Substitutions in a nanobody against Plasmodium HscB

A helical surface that mixes hydrophobic and charged side chains poses a chemical problem: a binder must cover the greasy parts without leaving buried polar groups unpartnered. Here that surface belonged to a Plasmodium protein containing the C-terminal oligomerisation domain of the co-chaperone HscB, and the binder was a nanobody. All structures and outcomes below were computed, not measured.

Target sequence: MSPSTLRPISKIPEEENLEDSEFLAEIVQVNEQIGDPEANITLMTKEYQDKYEDHIEKIKLHFDEGNFEDILKALKKLKFINRILDRLQNV

Starting nanobody: DVQLVESGGGLVQAGGSLGLSCAASGTTSTISVMGWYRQAPGKQREMVATSSYRGGKKYADSAKGRFTISRDNAKNTVYLQMNSLKPEDTAVYYCNYLGLIEVDGFALYWGQGTQVTVSS

This is the structural model for those sequences.
């Protein structure tokens, strides 16, 4: 992922009704961890960059299949991942 | 931006057929899915069929065997052929487009909708 690249989720509708409670719980936990003065920001950044790339590849496959609902779900998750990466960059 | 223009709606007797079309214009992409959704009064909007640029297709259970989606990539146009229509198919049918638009990312667009009314 490059800082100079436009983010792929900039023009989809607002995230609502994401039906993945495990993912949402993970997002809450990592947001709490970022605030910990002992947090390993470099490691967390690498982990979330890898998650971002993985989701991009899944999105491409969903587009090939025409699986609209899976595309939307993956794009909504990508928005959360982007927010984590933005926050990690500003710590 | 992408603009969508639906056409082909109308009134048809039960058992009849109707074809819908939706043309997309503007900054369209080969990484895209177009589809048809419908909304009957008092009900939530539901998927009917989708078609990817690369030929993948999905159908709702209520559409399988009766409806056929097709897509002309040169015209950025998606079609829905509806056969064996039933009164419960009465709804406003919406075209949509989800795809990569230029380098600005992914965007979802909806058409204005076209009314389909199936009389018994």
């Amino acid at each position: 992922m490059s800082p100079s690249t436009l983010r792929p989720i900039s023009k989809i509708p607002e995230e609502e009704n994401l039906e993945d409670s495990e993912f949402l719980a993970e997002i809450v936990q990592v947001n709490e961890q970022i605030g910990d003065p002992e947090a390993n920001i470099t490691l967390m950044t690498k982990e979330y960059q890898d998650k971002y790339e993985d989701h991009i590849e899944k999105i491409k496959l969903h587009f090939d299949e025409g699986n609209f609902e899976d595309i939307l779900k993956a794009l909504k998750k990508l928005k959360f991942i982007n927010r984590i990466l933005d926050r990690l960059q500003n710590v | 931006d992408v603009q969508l223009v639906e056409s082909g709606g109308g009134l048809v007797q039960a058992g009849g057929s109707l074809g819908l079309s939706c043309a997309a214009s503007g900054t369209t992409s080969t990484i895209s899915v177009m589809g048809w959704y419908r909304q009957a009064p008092g009900k939530q909007r539901e998927m009917v069929a989708t078609s990817s640029y690369r030929g993948g297709k999905k159908y709702a259970d209520s559409a399988k065997g009766r409806f056929t989606i097709s897509r002309d990539n040169a015209k950025n146009t998606v079609y829905l052929q509806m056969n064996s229509l039933k009164p419960e198919d009465t709804a406003v049918y919406y075209c949509n487009y989800l795809g990569l638009i230029e380098v600005d990312g992914f965007a979802l667009y909806w058409g204005q909708g076209t009314q389909v009314t199936v009389s018994s």

Numbering runs sequentially along each chain, not by an antibody scheme. Each trial made substitutions in the parent sequence, meaning the best design so far, and was compared with it.

In the starting model, the binder's Ile31 and Val33 in CDR1, framework Tyr37, and Leu98, Phe106 and Leu108 in CDR3 covered a hydrophobic patch around the target's Phe63, Phe68 and Ile71. CDR2 faced the target's Asp64 to Asn67.

Trial 1 changed Leu100 to Met and Gly105 to Ile, both in CDR3. For binding to the target, the pair was predicted to be beneficial. Neither original residue had a steady contact. Met100 now grazed the target's Lys60 and Phe63, Ile105 grazed its Arg7 and Pro8, and the binder's Asp104 settled against target Ile56. Covering more of the site's rim may have helped. Both substitutions entered the parent sequence.

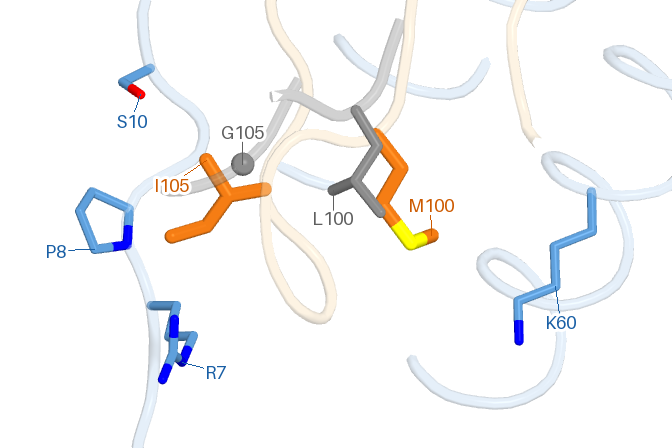
Gly105 to Ile and Leu100 to Met near target Arg7, Pro8 and Lys60, with old side chains gray, new ones orange and target residues blue. Here and below, any dashes link polar atoms that lie close in one sampled model; only those that persist from model to model count as bonds in the text.

Trial 2 changed Ile31 to Met, Ser52 to Met and Leu98 to Met. This variant was predicted to bind the target worse. Met31 added target Lys60, while Met98 exchanged Phe63 for Leu75. In CDR2, Ser52 had hydrogen-bonded to the backbone of target Asp64, which methionine's side chain could not do. The binder shifted, and its Thr50 lost a bond to the backbone of target Gly66. Such losses probably outweighed the gains, including a salt bridge from binder Asp104 to target Lys60.

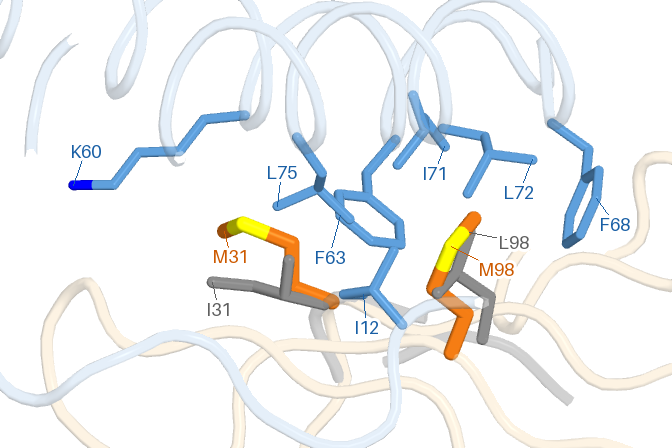
Leu98 to Met and Ile31 to Met, with target Lys60, Phe63, Phe68, Ile71 and Leu75.

Trial 3 changed Ser32 to Asn, Lys58 to Asn and Ile101 to Tyr. Predicted binding came out stronger than for the parent sequence. Lys58 in CDR2 had only brushed the target, whereas the shorter Asn58 hydrogen-bonded to the backbone of target Glu65 and Gly66, a plausible source of the gain. Position 32 still just skimmed target Phe63, and 101 remained without a steady partner. The binder also shifted, bringing its Met100 against target Phe63 and its Val103 against Ile56. All three substitutions were kept.

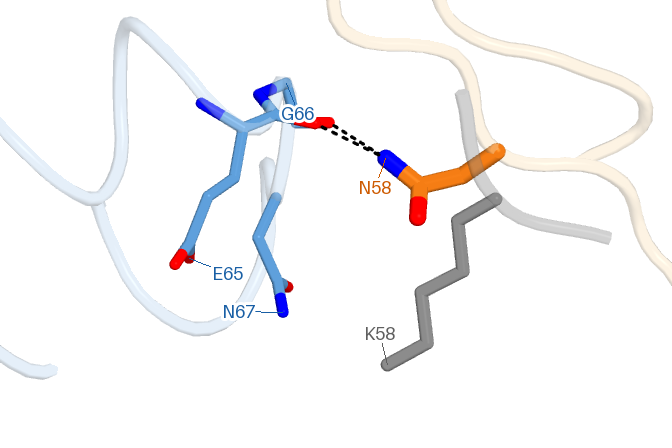
Lys58 to Asn beside target Glu65, Gly66 and Asn67.

Trial 4 changed Ser52 to Asn, Val103 to Phe and Leu108 to Asn. The binder's predicted hold on the target was far weaker. The variant could not be placed reliably, so only the old contacts offered clues. Ser52 had fitted closely against target Asp64, and Leu108 had covered target Phe68, a ring that a polar amide would suit poorly.

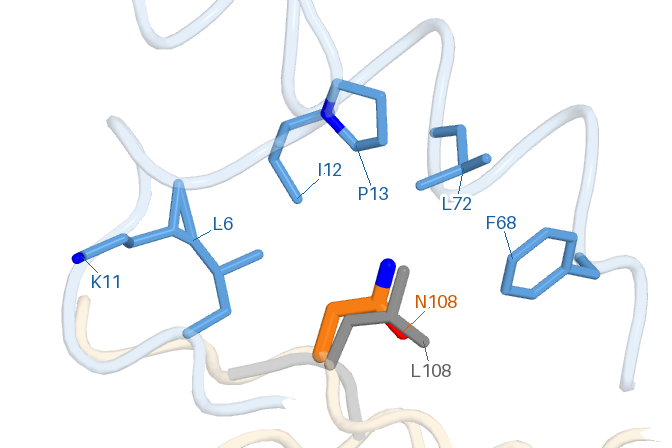
Leu108 to Asn, with target Ile12, Pro13, Phe68 and Leu72.

Trial 5 changed Gly99 to Asn, Val103 to Tyr and Leu108 to Ala, all in CDR3. The set was predicted to be detrimental to binding. Asn99 and Tyr103 kept their predecessors' partners, target Phe63 and Ile56 respectively. Ala108, however, no longer reached target Phe68, suggesting that lost hydrophobic cover was the cost.

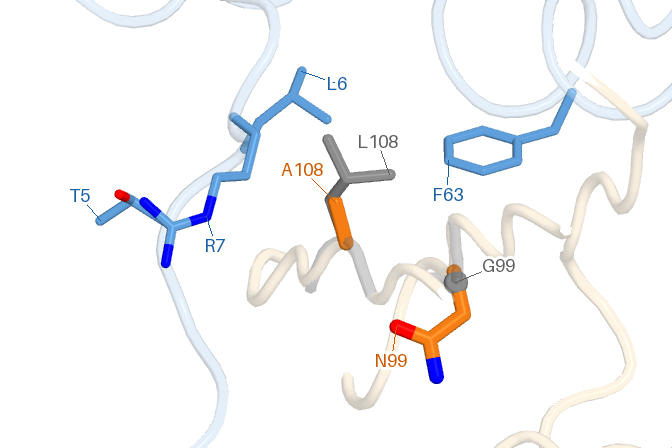
Leu108 to Ala and Gly99 to Asn near target Leu6, Arg7 and Phe63, with the old binder laid onto the new pose.

Trial 6 returned Ile105 to Gly and changed Leu108 to Ile. The variant was expected to bind worse. Ile108 met target Ile9 instead of Phe68, Gly105 made only a glancing contact, and binder Val103 left target Ile56. Isoleucine branches closer to the backbone than leucine, so shape may have mattered at 108 as well as hydrophobicity.

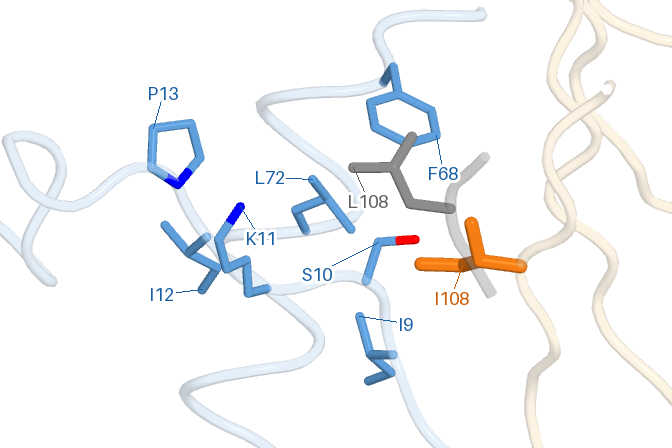
Leu108 to Ile, with target Ile9, Ile12 and Phe68.

Trial 7 changed Asn32 to Asp and Arg54 to Leu. Computed binding came out weaker than for the parent sequence. Arg54 in CDR2 had formed a salt bridge with target Asp64, and leucine offered that carboxylate only a nonpolar surface. Asp32 kept a light touch on target Phe63 but brought a negative charge near the ring. Either change could have been costly.

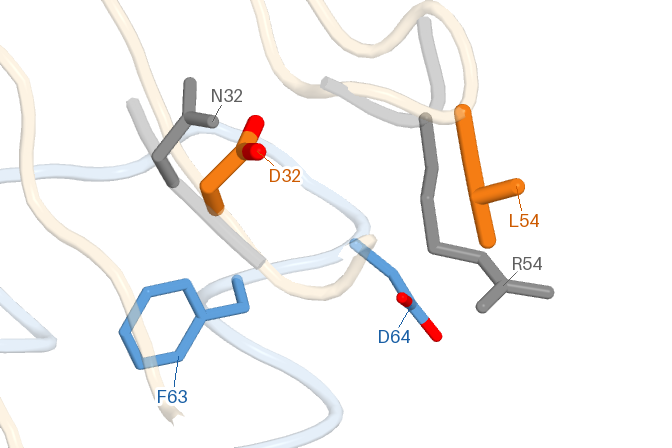
Arg54 to Leu and Asn32 to Asp, with target Phe63 and Asp64.

Trial 8 changed Val103 to Ile, Asp104 to Ser and Phe106 to Val. The modelled hold on the target was weaker. Ile103 stayed against target Ile56, but Ser104 gave up aspartate's hydrogen bonds to target Thr5 and Tyr52. Val106 retained target Phe63 and Leu75 while losing Leu6 and Ile59, apparently too small to span the same surface. The binder's Tyr37 also left target Phe68.

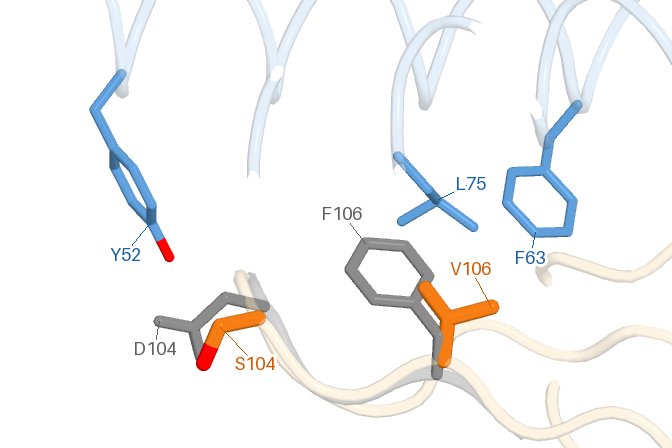
Phe106 to Val and Asp104 to Ser near target Tyr52, Phe63 and Leu75, with the old binder laid onto the new pose.

Trial 9 changed Asp104 to Ser and Ile105 to Phe. For binding, the pair was predicted to be neutral, and the parent sequence stayed. Ser104 again lacked the hydrogen bonds, while Phe105 lay more fully against target Thr5 than isoleucine had. Unless that gain masked a loss, the bonds were dispensable, which pointed toward Val106 as the trouble in trial 8.

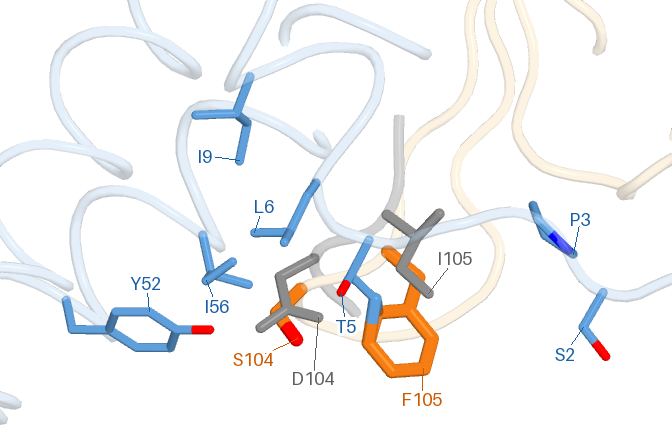
Asp104 to Ser and Ile105 to Phe, with target Thr5, Leu6 and Tyr52.

Trial 10 changed Arg54 to Ser, Leu98 to Phe and Asp104 to Asn. The variant was predicted to bind about as well as the parent sequence and was not adopted. Ser54 replaced the salt bridge to target Asp64 with a hydrogen bond, and Asn104 kept the bond to target Tyr52. Phe98 added target Ile12, Leu72 and Leu75 to leucine's partners, yet the wider contact brought no net gain in this combination.

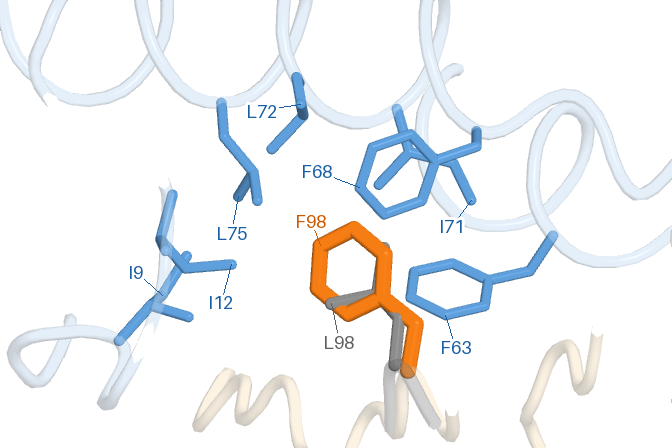
Leu98 to Phe among target Ile12, Phe63, Phe68, Ile71, Leu72 and Leu75.

Trial 11 changed Ser52 to Glu, Gly56 to Ala and Gly99 to Lys. Predicted binding came out far weaker than for the parent sequence, with no dependable arrangement of the complex. Glutamate may have been repelled by target Asp64. The glycines had lain near target Asp64 and Phe63 respectively, where added side chains might have crowded the interface.

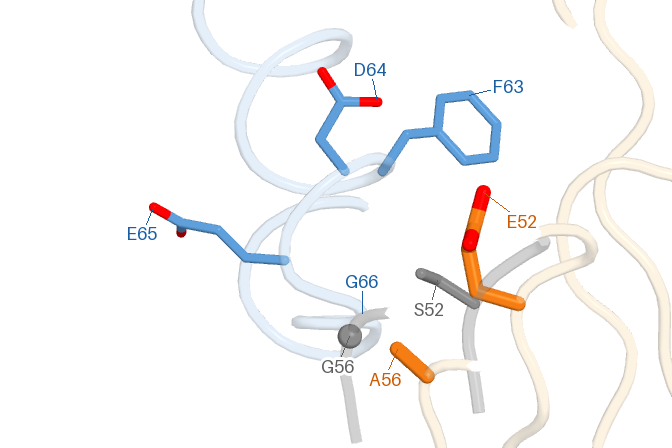
Ser52 to Glu and Gly56 to Ala, with target Phe63, Asp64, Glu65 and Gly66.

Trial 12 changed Ser52 to Ile, Leu98 to Ile and Leu108 to Tyr. The expected hold on the target was far weaker, and the binder's position was uncertain. Isoleucine removed the hydroxyl that had bonded to target Asp64, while both leucines covering target Phe68 were reshaped. Any of these could have spoiled the fit.

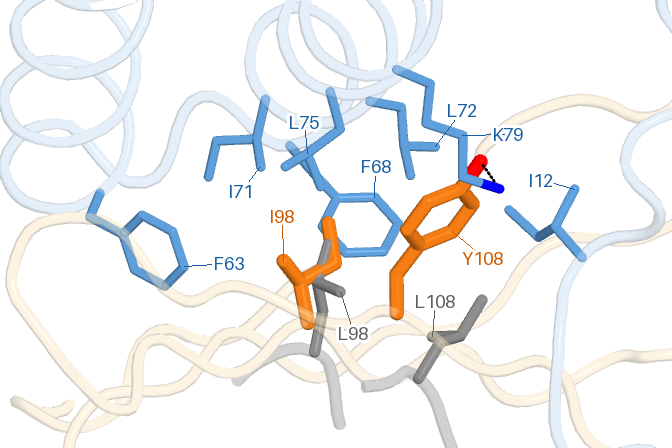
Leu108 to Tyr and Leu98 to Ile, with target Phe63, Phe68, Ile71 and Leu72.

Trial 13 changed Arg54 to Ser, Val103 to Gly and Asp104 to Asn. Together they were predicted to be beneficial for binding. Ser54 hydrogen-bonded to target Asp64. Gly103 had no steady contact, but Asn104 took over valine's partner, target Ile56, while still bonding to target Tyr52. Trial 10 had shared Ser54 and Asn104, so either glycine helped, perhaps by letting the loop settle, or Phe98 had offset a gain there. All three substitutions joined the parent sequence.

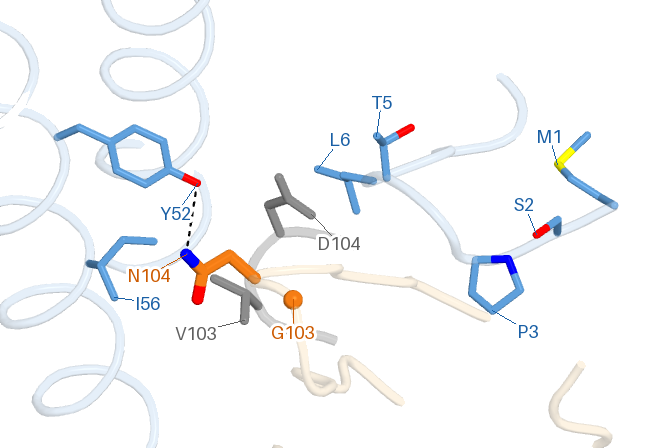
Asp104 to Asn and Val103 to Gly, with target Thr5, Tyr52 and Ile56.

Trial 14 changed Val33 to Ile, Asn58 to Asp and Gly99 to Ser. The variant was predicted to bind worse. Ile33 additionally reached target Phe68, Ser99 still skimmed Phe63, and new hydrogen bonds appeared elsewhere. However, Asp58 lost the bonds to the backbone of target Glu65 and Gly66. Aspartate lacks asparagine's donor group and carries a charge ill suited to this acidic stretch, which may explain the decline.

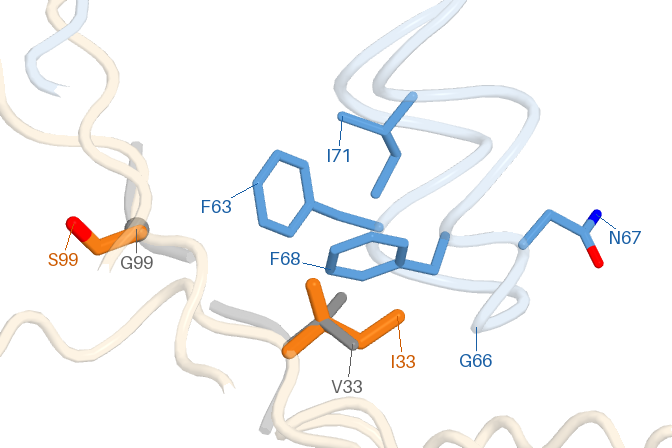
Val33 to Ile and Gly99 to Ser, with target Phe63, Gly66 and Phe68.

Trial 15 changed Leu98 to Ser, Asn104 to Leu and Ile105 to Pro. Computed binding came out far weaker than for the parent sequence, and no trustworthy complex emerged. Serine presumably left target Phe63, Phe68 and Ile71 poorly covered. Leucine's side chain could not hydrogen-bond to target Tyr52, and proline may have distorted CDR3.

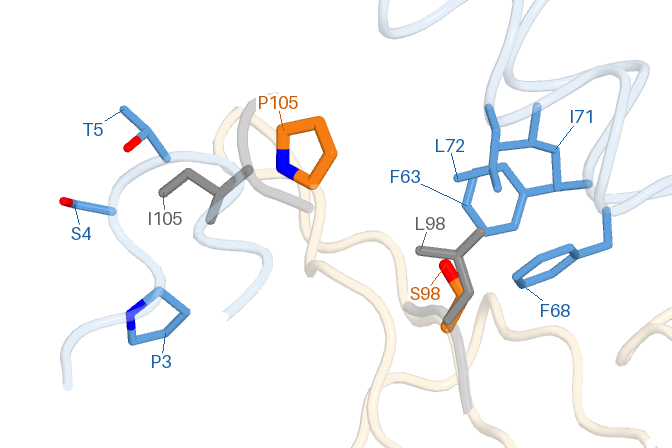
Leu98 to Ser and Ile105 to Pro near target Thr5, Phe63, Phe68 and Ile71, with the variant laid onto the earlier design's pose.

Trial 16 changed Val33 to Trp, Asn96 to Ile and Leu98 to Ile. The predicted hold on the target was far weaker, again without a reliable placement. Val33 had sat against target Phe63 and Gly66, where tryptophan may have been too bulky. Asn96 had only grazed target Phe68, and Ile98 had also featured in the poor result of trial 12, though never alone.

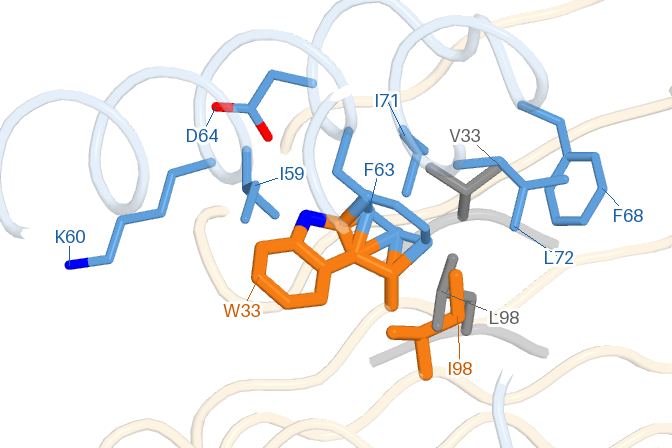
Leu98 to Ile and Val33 to Trp, with target Phe63, Asp64, Phe68 and Ile71.

The best design overall came from trial 13 and included the substitutions of trials 1 and 3. It was predicted to bind far better than the start, with moderate confidence in its modelled interface.

Final nanobody: DVQLVESGGGLVQAGGSLGLSCAASGTTSTINVMGWYRQAPGKQREMVATSSYSGGKNYADSAKGRFTISRDNAKNTVYLQMNSLKPEDTAVYYCNYLGMYEGNIFALYWGQGTQVTVSS

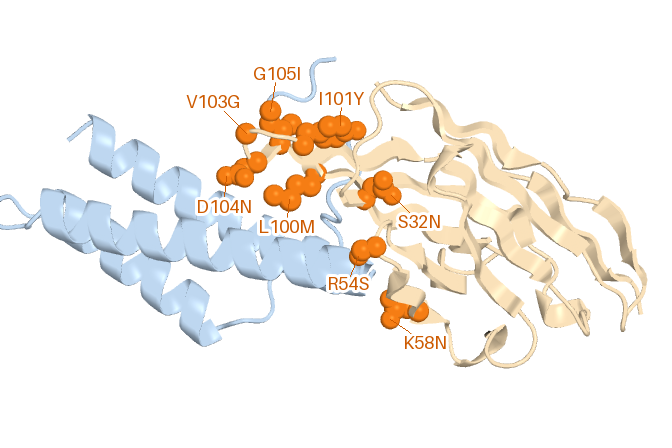
The whole final complex, with the target pale blue, the binder pale orange and side chains that differ from the start as orange spheres.

Because substitutions always came in groups, the lessons for single positions remained inferences. Over the target's Phe63, Phe68, Ile71 and Leu75, the predictions favored well-fitted hydrophobic side chains: the binder's Ile31, Val33, Tyr37, Leu98, Met100, Phe106 and Leu108. Along the target's Asp64 to Gly66, they favored compact, neutral hydrogen-bonding residues, namely Thr50, Ser52, Ser54 and Asn58, with Gly56 bonding through its backbone. Near the target's Tyr52 and Ile56, they favored a flexible Gly103 beside a polar Asn104.

The predictions argued against enlarging the binder's Ser52, replacing Leu108 or Gly99, shrinking Phe106, making position 98 polar or beta-branched, and adding negative charge opposite the target's Asp64 and Glu65.